Engineer: The target is the MPN domain of UPF0758 protein CT0611 from Chlorobaculum tepidum: KVKGARDVFEYMKGRIPDETKEHLFVLFLSTKNQILRHETITIGTLTASLIHPREIFKAAIRESAHSIILVHNHPSGDVQPSNADKQVTSILKKAGDLLQIELLDHVIVGNNDWFSFRDHALL

The starting design is an antibody Fv, numbered sequentially along each chain: VH: QVQLVQSGAEVKKPGASVKVSCKASGYTFDNYAMHWVRQAPGQGLEWMGRIGLSDGTTKYAPRLQDRVTMTRDTSTSTVYMELSSLRSEDTAVYYCAREGSFSTIGYWGQGTTVTVSS VL: DVVMTQSPLSLPVTLGQPASISCKSSQSFLEDYWYDDVHWFQQRPGQSPRRLIYKVSNRTSGVPDRFSGSGSGTDFTLKISRVEAEDVGVYYCMQAVRLPYTFGQGTRLEIK

Predicted structure:
Amino acid sequence: KVKGARDVFEYMKGRIPDETKEHLFVLFLSTKNQILRHETITIGTLTASLIHPREIFKAAIRESAHSIILVHNHPSGDVQPSNADKQVTSILKKAGDLLQIELLDHVIVGNNDWFSFRDHALL
Amino acid sequence: QVQLVQSGAEVKKPGASVKVSCKASGYTFDNYAMHWVRQAPGQGLEWMGRIGLSDGTTKYAPRLQDRVTMTRDTSTSTVYMELSSLRSEDTAVYYCAREGSFSTIGYWGQGTTVTVSS
Amino acid sequence: DVVMTQSPLSLPVTLGQPASISCKSSQSFLEDYWYDDVHWFQQRPGQSPRRLIYKVSNRTSGVPDRFSGSGSGTDFTLKISRVEAEDVGVYYCMQAVRLPYTFGQGTRLEIK
Repeated sequence: KVKGARDVFEYMKGRIPDETKEHLFVLFLSTKNQILRHETITIGTLTASLIHPREIFKAAIRESAHSIILVHNHPSGDVQPSNADKQVTSILKKAGDLLQIELLDHVIVGNNDWFSFRDHALL
Repeated sequence: QVQLVQSGAEVKKPGASVKVSCKASGYTFDNYAMHWVRQAPGQGLEWMGRIGLSDGTTKYAPRLQDRVTMTRDTSTSTVYMELSSLRSEDTAVYYCAREGSFSTIGYWGQGTTVTVSS
Repeated sequence: DVVMTQSPLSLPVTLGQPASISCKSSQSFLEDYWYDDVHWFQQRPGQSPRRLIYKVSNRTSGVPDRFSGSGSGTDFTLKISRVEAEDVGVYYCMQAVRLPYTFGQGTRLEIK
């Protein structure tokens, strides 16, 4: 069960296979905000052209997710979002609103800190 | 330092529309959302809606969604709130308010008085 | 809509004494990812509101440490350990957990 971005950050500790590479994950959540499963969406530099909402939400529907959270790491440790991070988030938020599978947050994780899009008014 | 400066007071007749502006300075405009909150005379605060300044995405209070439109102009760092089909109960002070860190309303404009009277 | 109910609505306090304002939500936030998006605002006479406390218990920069917030679920509290003359005004809680965001009806703090 996750409550806020700190819990997401704690969940991801030890779950990023190669921290020298950028990974994008999706967390599929139950109605009680329990993590049903996480899934790696991409490995490598994130660009908006590499994200396909239909594939992400196909997986969410298959998992019977009530909601989702996006998570990714920056190998640099800098948790500030790039323009690509913002674009991806906007696209997936709109798709989730249409499908009624809410994107609750996008959390960028670093070594000892995180950045929450929701907490910084970007979601 | 963050500053939000709103347009001046308006007097309107029922059925008209009003468009209130809120000019922002002292921060990177498109990194935050802007909220609109109103306060009728002697009453509490009512949240009207928000607009995401990076993508223009809006969320409106359901009571107002048929009458309210929020827009932004990133070139002038200005947000607009337009309320149509005005009624006497729309008489209020209208505030723009920017989210700060942690997705919370942190900075408020000076308010714009809108009076709706016959 | 989530209703935020404040009590008391009028709060006369002697200078230097503590004050406590309750805010109760009509729905529990314990199950929400955003469970702590409850905030407190102060509106001094003739001024715009300003944020005092965000996310239940965090003071906004520049807010004196005599202000504190606490709570969870349905029950949230703003406390002032020692009321000063500058604290006169109306205090509002607000929830940003579920749309539409809603404010409490306000508590008028006065010096008696």

How does it sit on the target?

Analyst: The model cannot place it with any confidence. All structures and binding effects discussed here are computed predictions, not laboratory measurements. Each variant is compared with the reference, meaning the best design so far.

Engineer: What does VL D32N do in CDR-L1?

Analyst: It is predicted to impair binding, so the starting design remains the reference. Asparagine keeps the size of aspartate and drops its charge, but without a reliable pose no contact can explain the result.

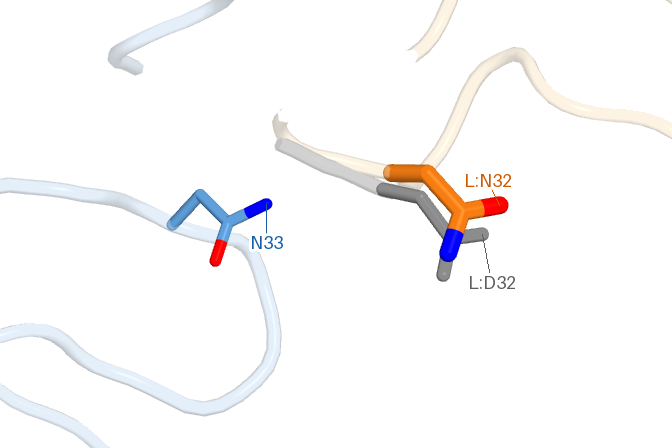
VL D32N near target N33, with the old side chain in gray, the new one in orange and target residues in blue. The close-ups each come from a single predicted structure, whose polar contacts are dashed; the text follows the consensus of the predictions, so the two can differ.

Engineer: And VL Y33F, next door?

Analyst: Predicted binding is about the same, and tyrosine stays. The substitution removes a hydroxyl and keeps the ring. The Fv's placement is uncertain either way, so this says little about the hydroxyl's worth.

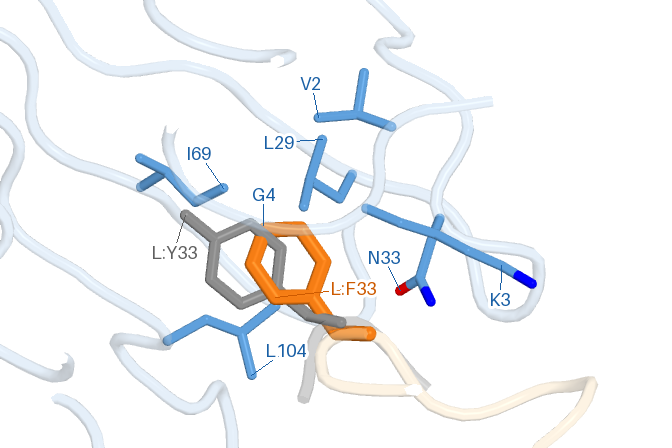
VL Y33F with target V2, K3, G4, L29, N33, I69 and L104.

Engineer: What about VH F102H in CDR-H3?

Analyst: This variant outperforms the reference by a wide margin in silico and replaces it. Where there was no dependable pose, histidine now lies against target W114 and hydrogen-bonds to that residue's backbone and to target D113. Phenylalanine offers a flat ring too, but only histidine has polar nitrogens, which plausibly let it anchor the loop here.

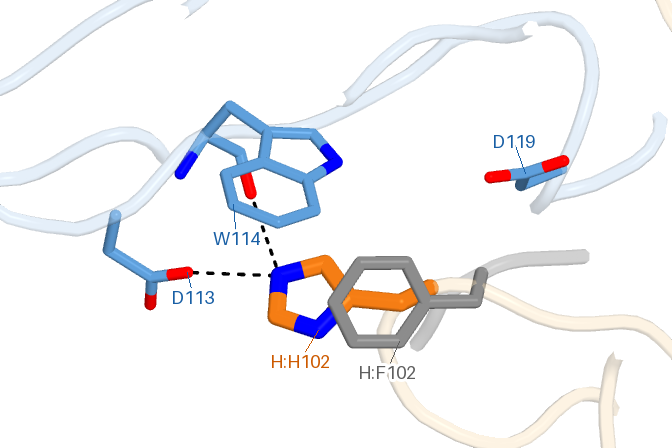
VH F102H, with the old binder laid onto the new pose, beside target D113, W114 and D119.

Engineer: Back in CDR-L1, how does VL W34G fare?

Analyst: The modelled interface improves, making this the reference. Tryptophan rests against target L104 and R118, whereas glycine forms a backbone-to-backbone hydrogen bond with target K3. Neighbouring VL Y33 settles against target R118 and gives up its backbone bond to target G4. Removing the bulky ring may let the loop fit more closely against the target's N-terminal stretch.

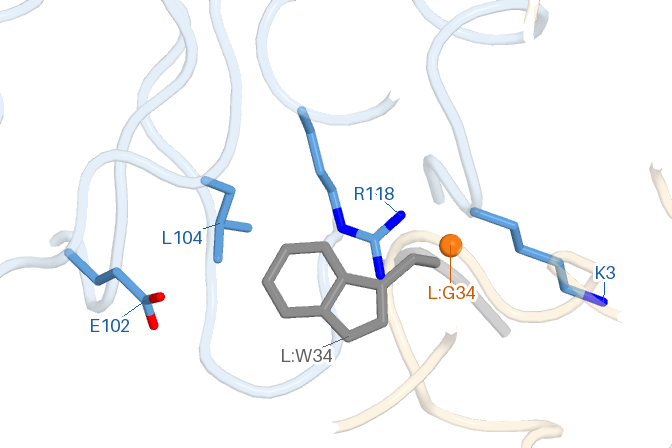
VL W34G with target K3, E102, L104 and R118.

Engineer: Suppose VH G52N + VH E99S + VL D32G come together.

Analyst: That variant is more likely to bind, by the model, and all three substitutions carry forward. In CDR-H2, VH N52 reaches target L122, where glycine has no lasting contact. In CDR-H3, VH 99 lies against target H120 as either glutamate or serine. VL 32 only grazes target K3 and N33, before and after.

There are apparent costs. VH R50 loses a hydrogen bond to the target L123 backbone, the VL V97 backbone loses one to target R118, and VL Y35 eases off target K3. VL K55 also comes near the similarly charged target R118. The new L122 contact may help offset these, but no single substitution can take the credit.

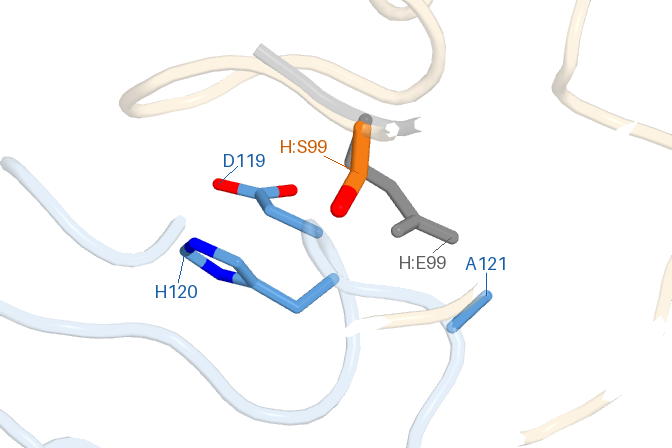
VH E99S with target D119, H120 and A121.

Engineer: What happens with VL Y35D in CDR-L1?

Analyst: It performs on a par with the reference in silico and is not kept. Both residues merely brush target K3. Elsewhere, hydrogen bonds appear from VH H102 to target W114 and from the VL E31 backbone to target N33. VH S99 loses its packing with target H120, and VL K55 moves away from target R118. These shifts bring no clear net change.

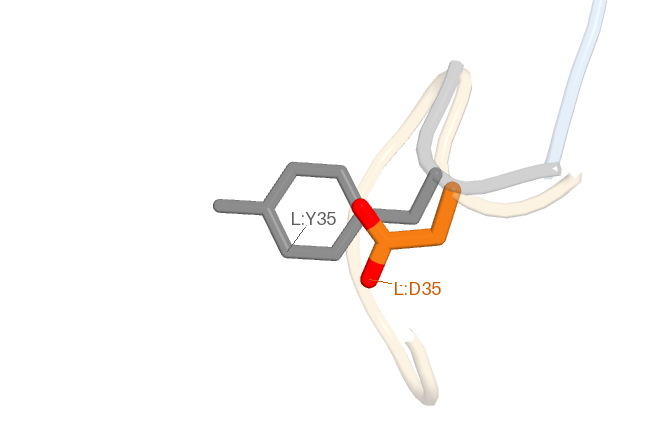
VL Y35D, with no target residue close enough to be drawn.

Engineer: And VH I105L in CDR-H3?

Analyst: Leucine is predicted to improve binding and joins the reference. Neither residue makes sustained contact with the target, so the contacts do not explain the gain. Moving the side chain's branch point away from the backbone might suit the loop's shape, but that is conjecture.

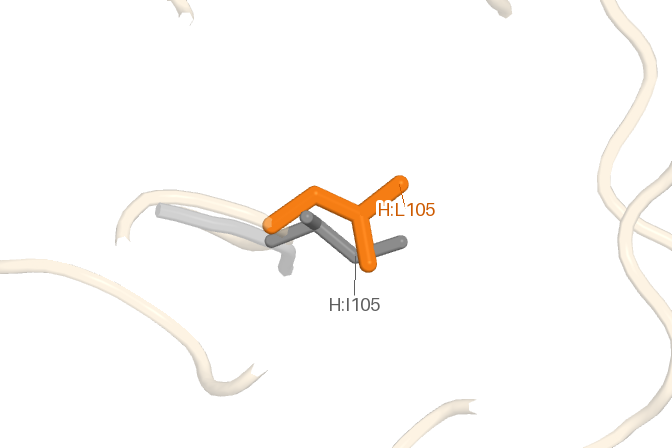
VH I105L, with no target residue within drawing range.

Engineer: Does VH H35Y in CDR-H1 change anything?

Analyst: The model finds binding about equally likely, so histidine stays. Histidine skims target A121, and the longer tyrosine also skims target D119 and H120. The extra reach yields no firm interaction.

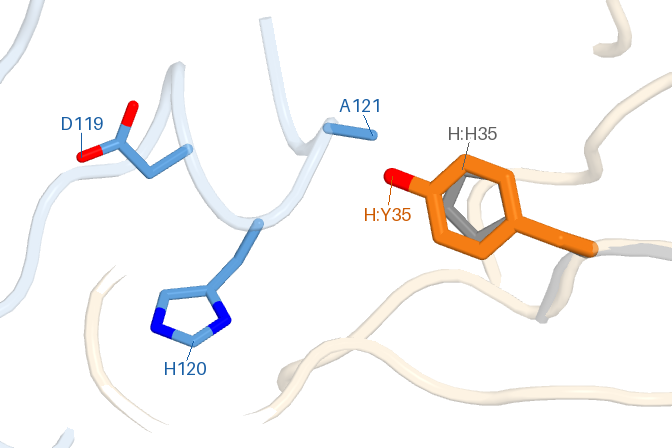
VH H35Y with target D119, H120 and A121.

Engineer: How about VH G100S in CDR-H3?

Analyst: The modelled interface is neither better nor worse, and the reference keeps glycine. Either residue touches target H120 only lightly. With serine, VH H102 regains its hydrogen bond to the target W114 backbone, a contact that comes and goes between variants. A small side chain seems tolerated here.

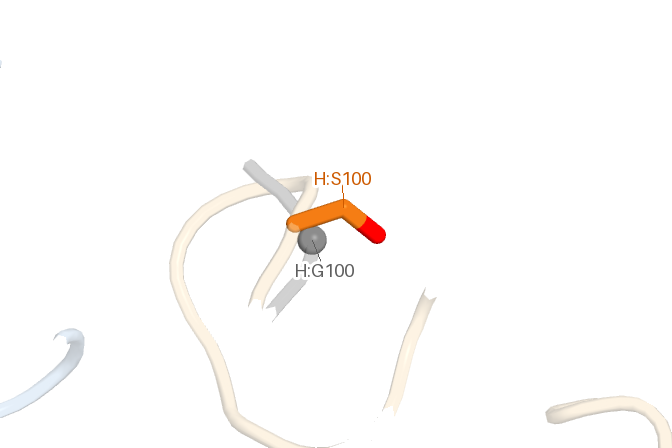
VH G100S, with no target residue near enough to show.

Engineer: What does VH S99Y do, one position earlier?

Analyst: It underperforms in silico, so serine stays. In the reference, serine both touches target H120 and hydrogen-bonds to it. Tyrosine lies against target D119 and H120 but lacks that bond. VH N31 also loses its bond to the target P81 backbone, and VH Y32 loses its bond to target Q80 and its packing with F115.

VL E31 gains a salt bridge to target K32, and the VL G34 backbone a bond to target R118, apparently without compensating. The large ring probably pushes CDR-H1 out of position.

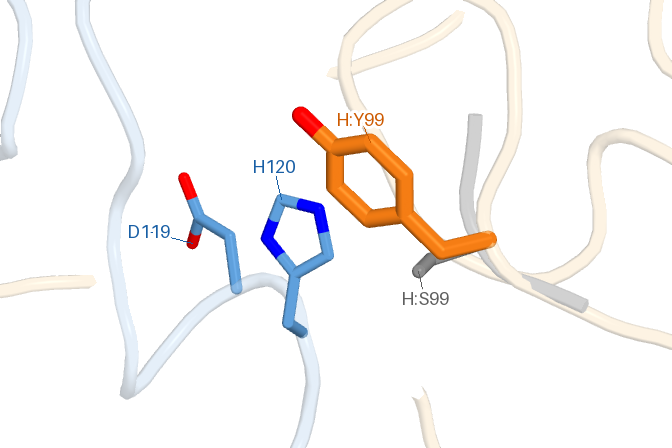
VH S99Y with target D119 and H120.

Engineer: And VL T60D in CDR-L2?

Analyst: Predicted binding is essentially unchanged, and so the reference stands. Neither threonine nor aspartate engages the target consistently, which presumably leaves the added charge without a partner.

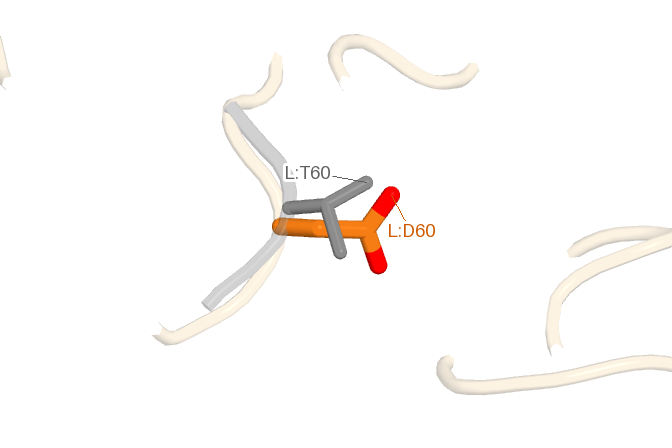
VL T60D, with no target residue close enough to appear.

Engineer: What if CDR-L1 takes VL G34S?

Analyst: The two designs come out roughly level in silico, and glycine is retained. Serine preserves the backbone bond to target K3. VL D37 loses its salt bridge to target R118, while VL K55 is no longer close to that like charge, so the effects may cancel. Taken with tryptophan, this suggests that the position favors a small residue, though not necessarily glycine.

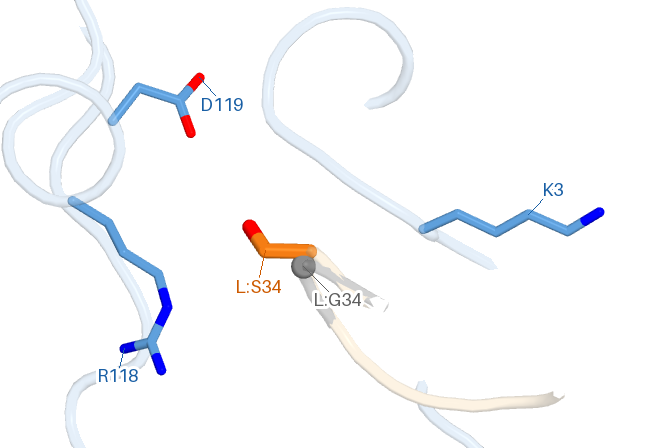
VL G34S with target K3, R118 and D119.

Engineer: How does VH N31I in CDR-H1 compare?

Analyst: It is less likely to bind, by the model, and is set aside. Asparagine hydrogen-bonds to target Q80, K86 and the P81 backbone while resting against P81. Isoleucine touches the same residues, but its hydrocarbon side chain cannot form those bonds. VH Y32 also loses its hold on target Q80 and F115, and VH S99 its bond to target H120.

New hydrogen bonds link VH T28 to target Q80, VH H102 to the target W114 backbone, and the VL G34 backbone to target R118. They do not seem to make up for the polar network around the amide.

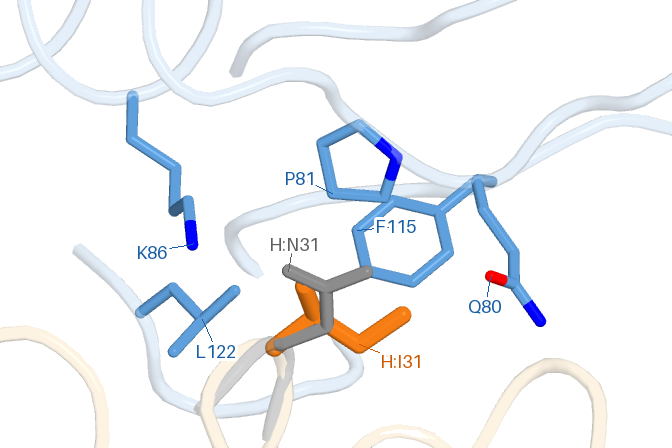
VH N31I with target Q80, P81, K86, F115 and L122.

Engineer: What about VH N52D+T58A+T104P, spanning CDR-H2 and CDR-H3?

Analyst: The modelled interface deteriorates sharply, and none of these is kept. Locally, little changes: VH 52 still lies against target L122, VH 58 has no stable contact, and VH 104 just grazes target D119. Elsewhere, VH A33, S99 and S101 gain hydrogen bonds with target H120, but VH N31 loses its bond to the target P81 backbone, and VH Y32 its contacts with target Q80 and F115.

Proline could distort CDR-H3, or aspartate could put a charge somewhere too hydrophobic. Their effects cannot be separated from each other or from that of VH T58A.

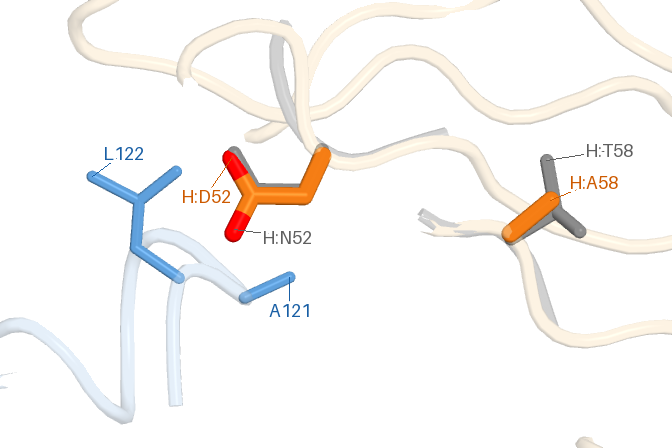
VH N52D+T58A with target A121 and L122.

Engineer: And VH H102Y in CDR-H3?

Analyst: Tyrosine roughly matches histidine in predicted binding, so the reference holds. Both hydrogen-bond to target D113 and lie against target W114. VH N52 gains a bond to the target L122 backbone, and the backbones of VH G100 and S101 gain bonds to target H120, while VL N58 loses one to target R6. Histidine and tyrosine share what phenylalanine lacks, a hydrogen-bonding group on the ring, and that is probably what matters here.

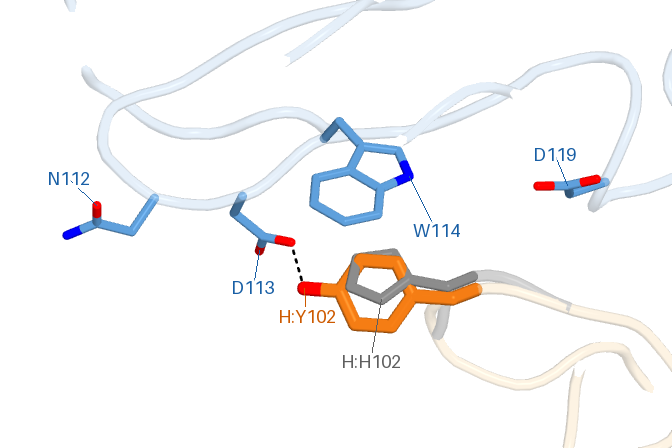
VH H102Y with target N112, D113, W114 and D119.

Engineer: Which design is best overall?

Analyst: The one carrying VH G52N+E99S+F102H+I105L and VL D32G+W34G. It far outperforms the starting design in silico, and its interface is confidently predicted. Its sequence is: VH: QVQLVQSGAEVKKPGASVKVSCKASGYTFDNYAMHWVRQAPGQGLEWMGRINLSDGTTKYAPRLQDRVTMTRDTSTSTVYMELSSLRSEDTAVYYCARSGSHSTLGYWGQGTTVTVSS VL: DVVMTQSPLSLPVTLGQPASISCKSSQSFLEGYGYDDVHWFQQRPGQSPRRLIYKVSNRTSGVPDRFSGSGSGTDFTLKISRVEAEDVGVYYCMQAVRLPYTFGQGTRLEIK

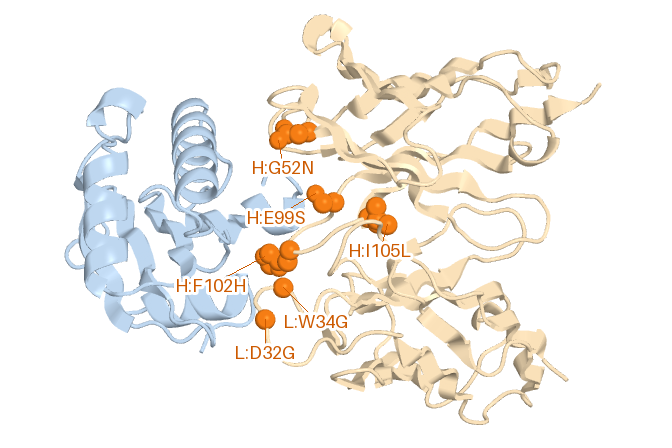
The whole final complex, with the target in pale blue, the binder in pale orange and side chains that differ from the start as orange spheres.

Engineer: So what does this target want from a binder?

Analyst: The predictions favor a hydrogen-bonding aromatic residue, histidine or tyrosine, at VH 102 against target D113 and W114. They favor asparagine at VH 31 for target Q80, P81 and K86, a small polar serine at VH 99 for target H120, and glycine or serine at VL 34, whose backbone pairs with target K3. Leucine is preferred at VH 105 for unclear reasons, while VH N52 and VL G32 are supported only as part of a combination.

The modelled interface also rests on VL Y33, which nestles among the target's N-terminal residues, I69, L104 and R118 and hydrogen-bonds to its D105, and on VH Y32 against target Q80, F115 and H120. Salt bridges join VH D30 to target K86, and VL E31, D37 and K55 to target K1, R118 and D119 respectively.

The predictions disfavor phenylalanine at VH 102, bulky rings at VH 99 or VL 34, isoleucine at VH 31, and the VH N52D+T58A+T104P combination. Every variant that loosens the grip of CDR-H1 on target Q80, P81 and F115 underperforms in silico, even when it gains hydrogen bonds elsewhere.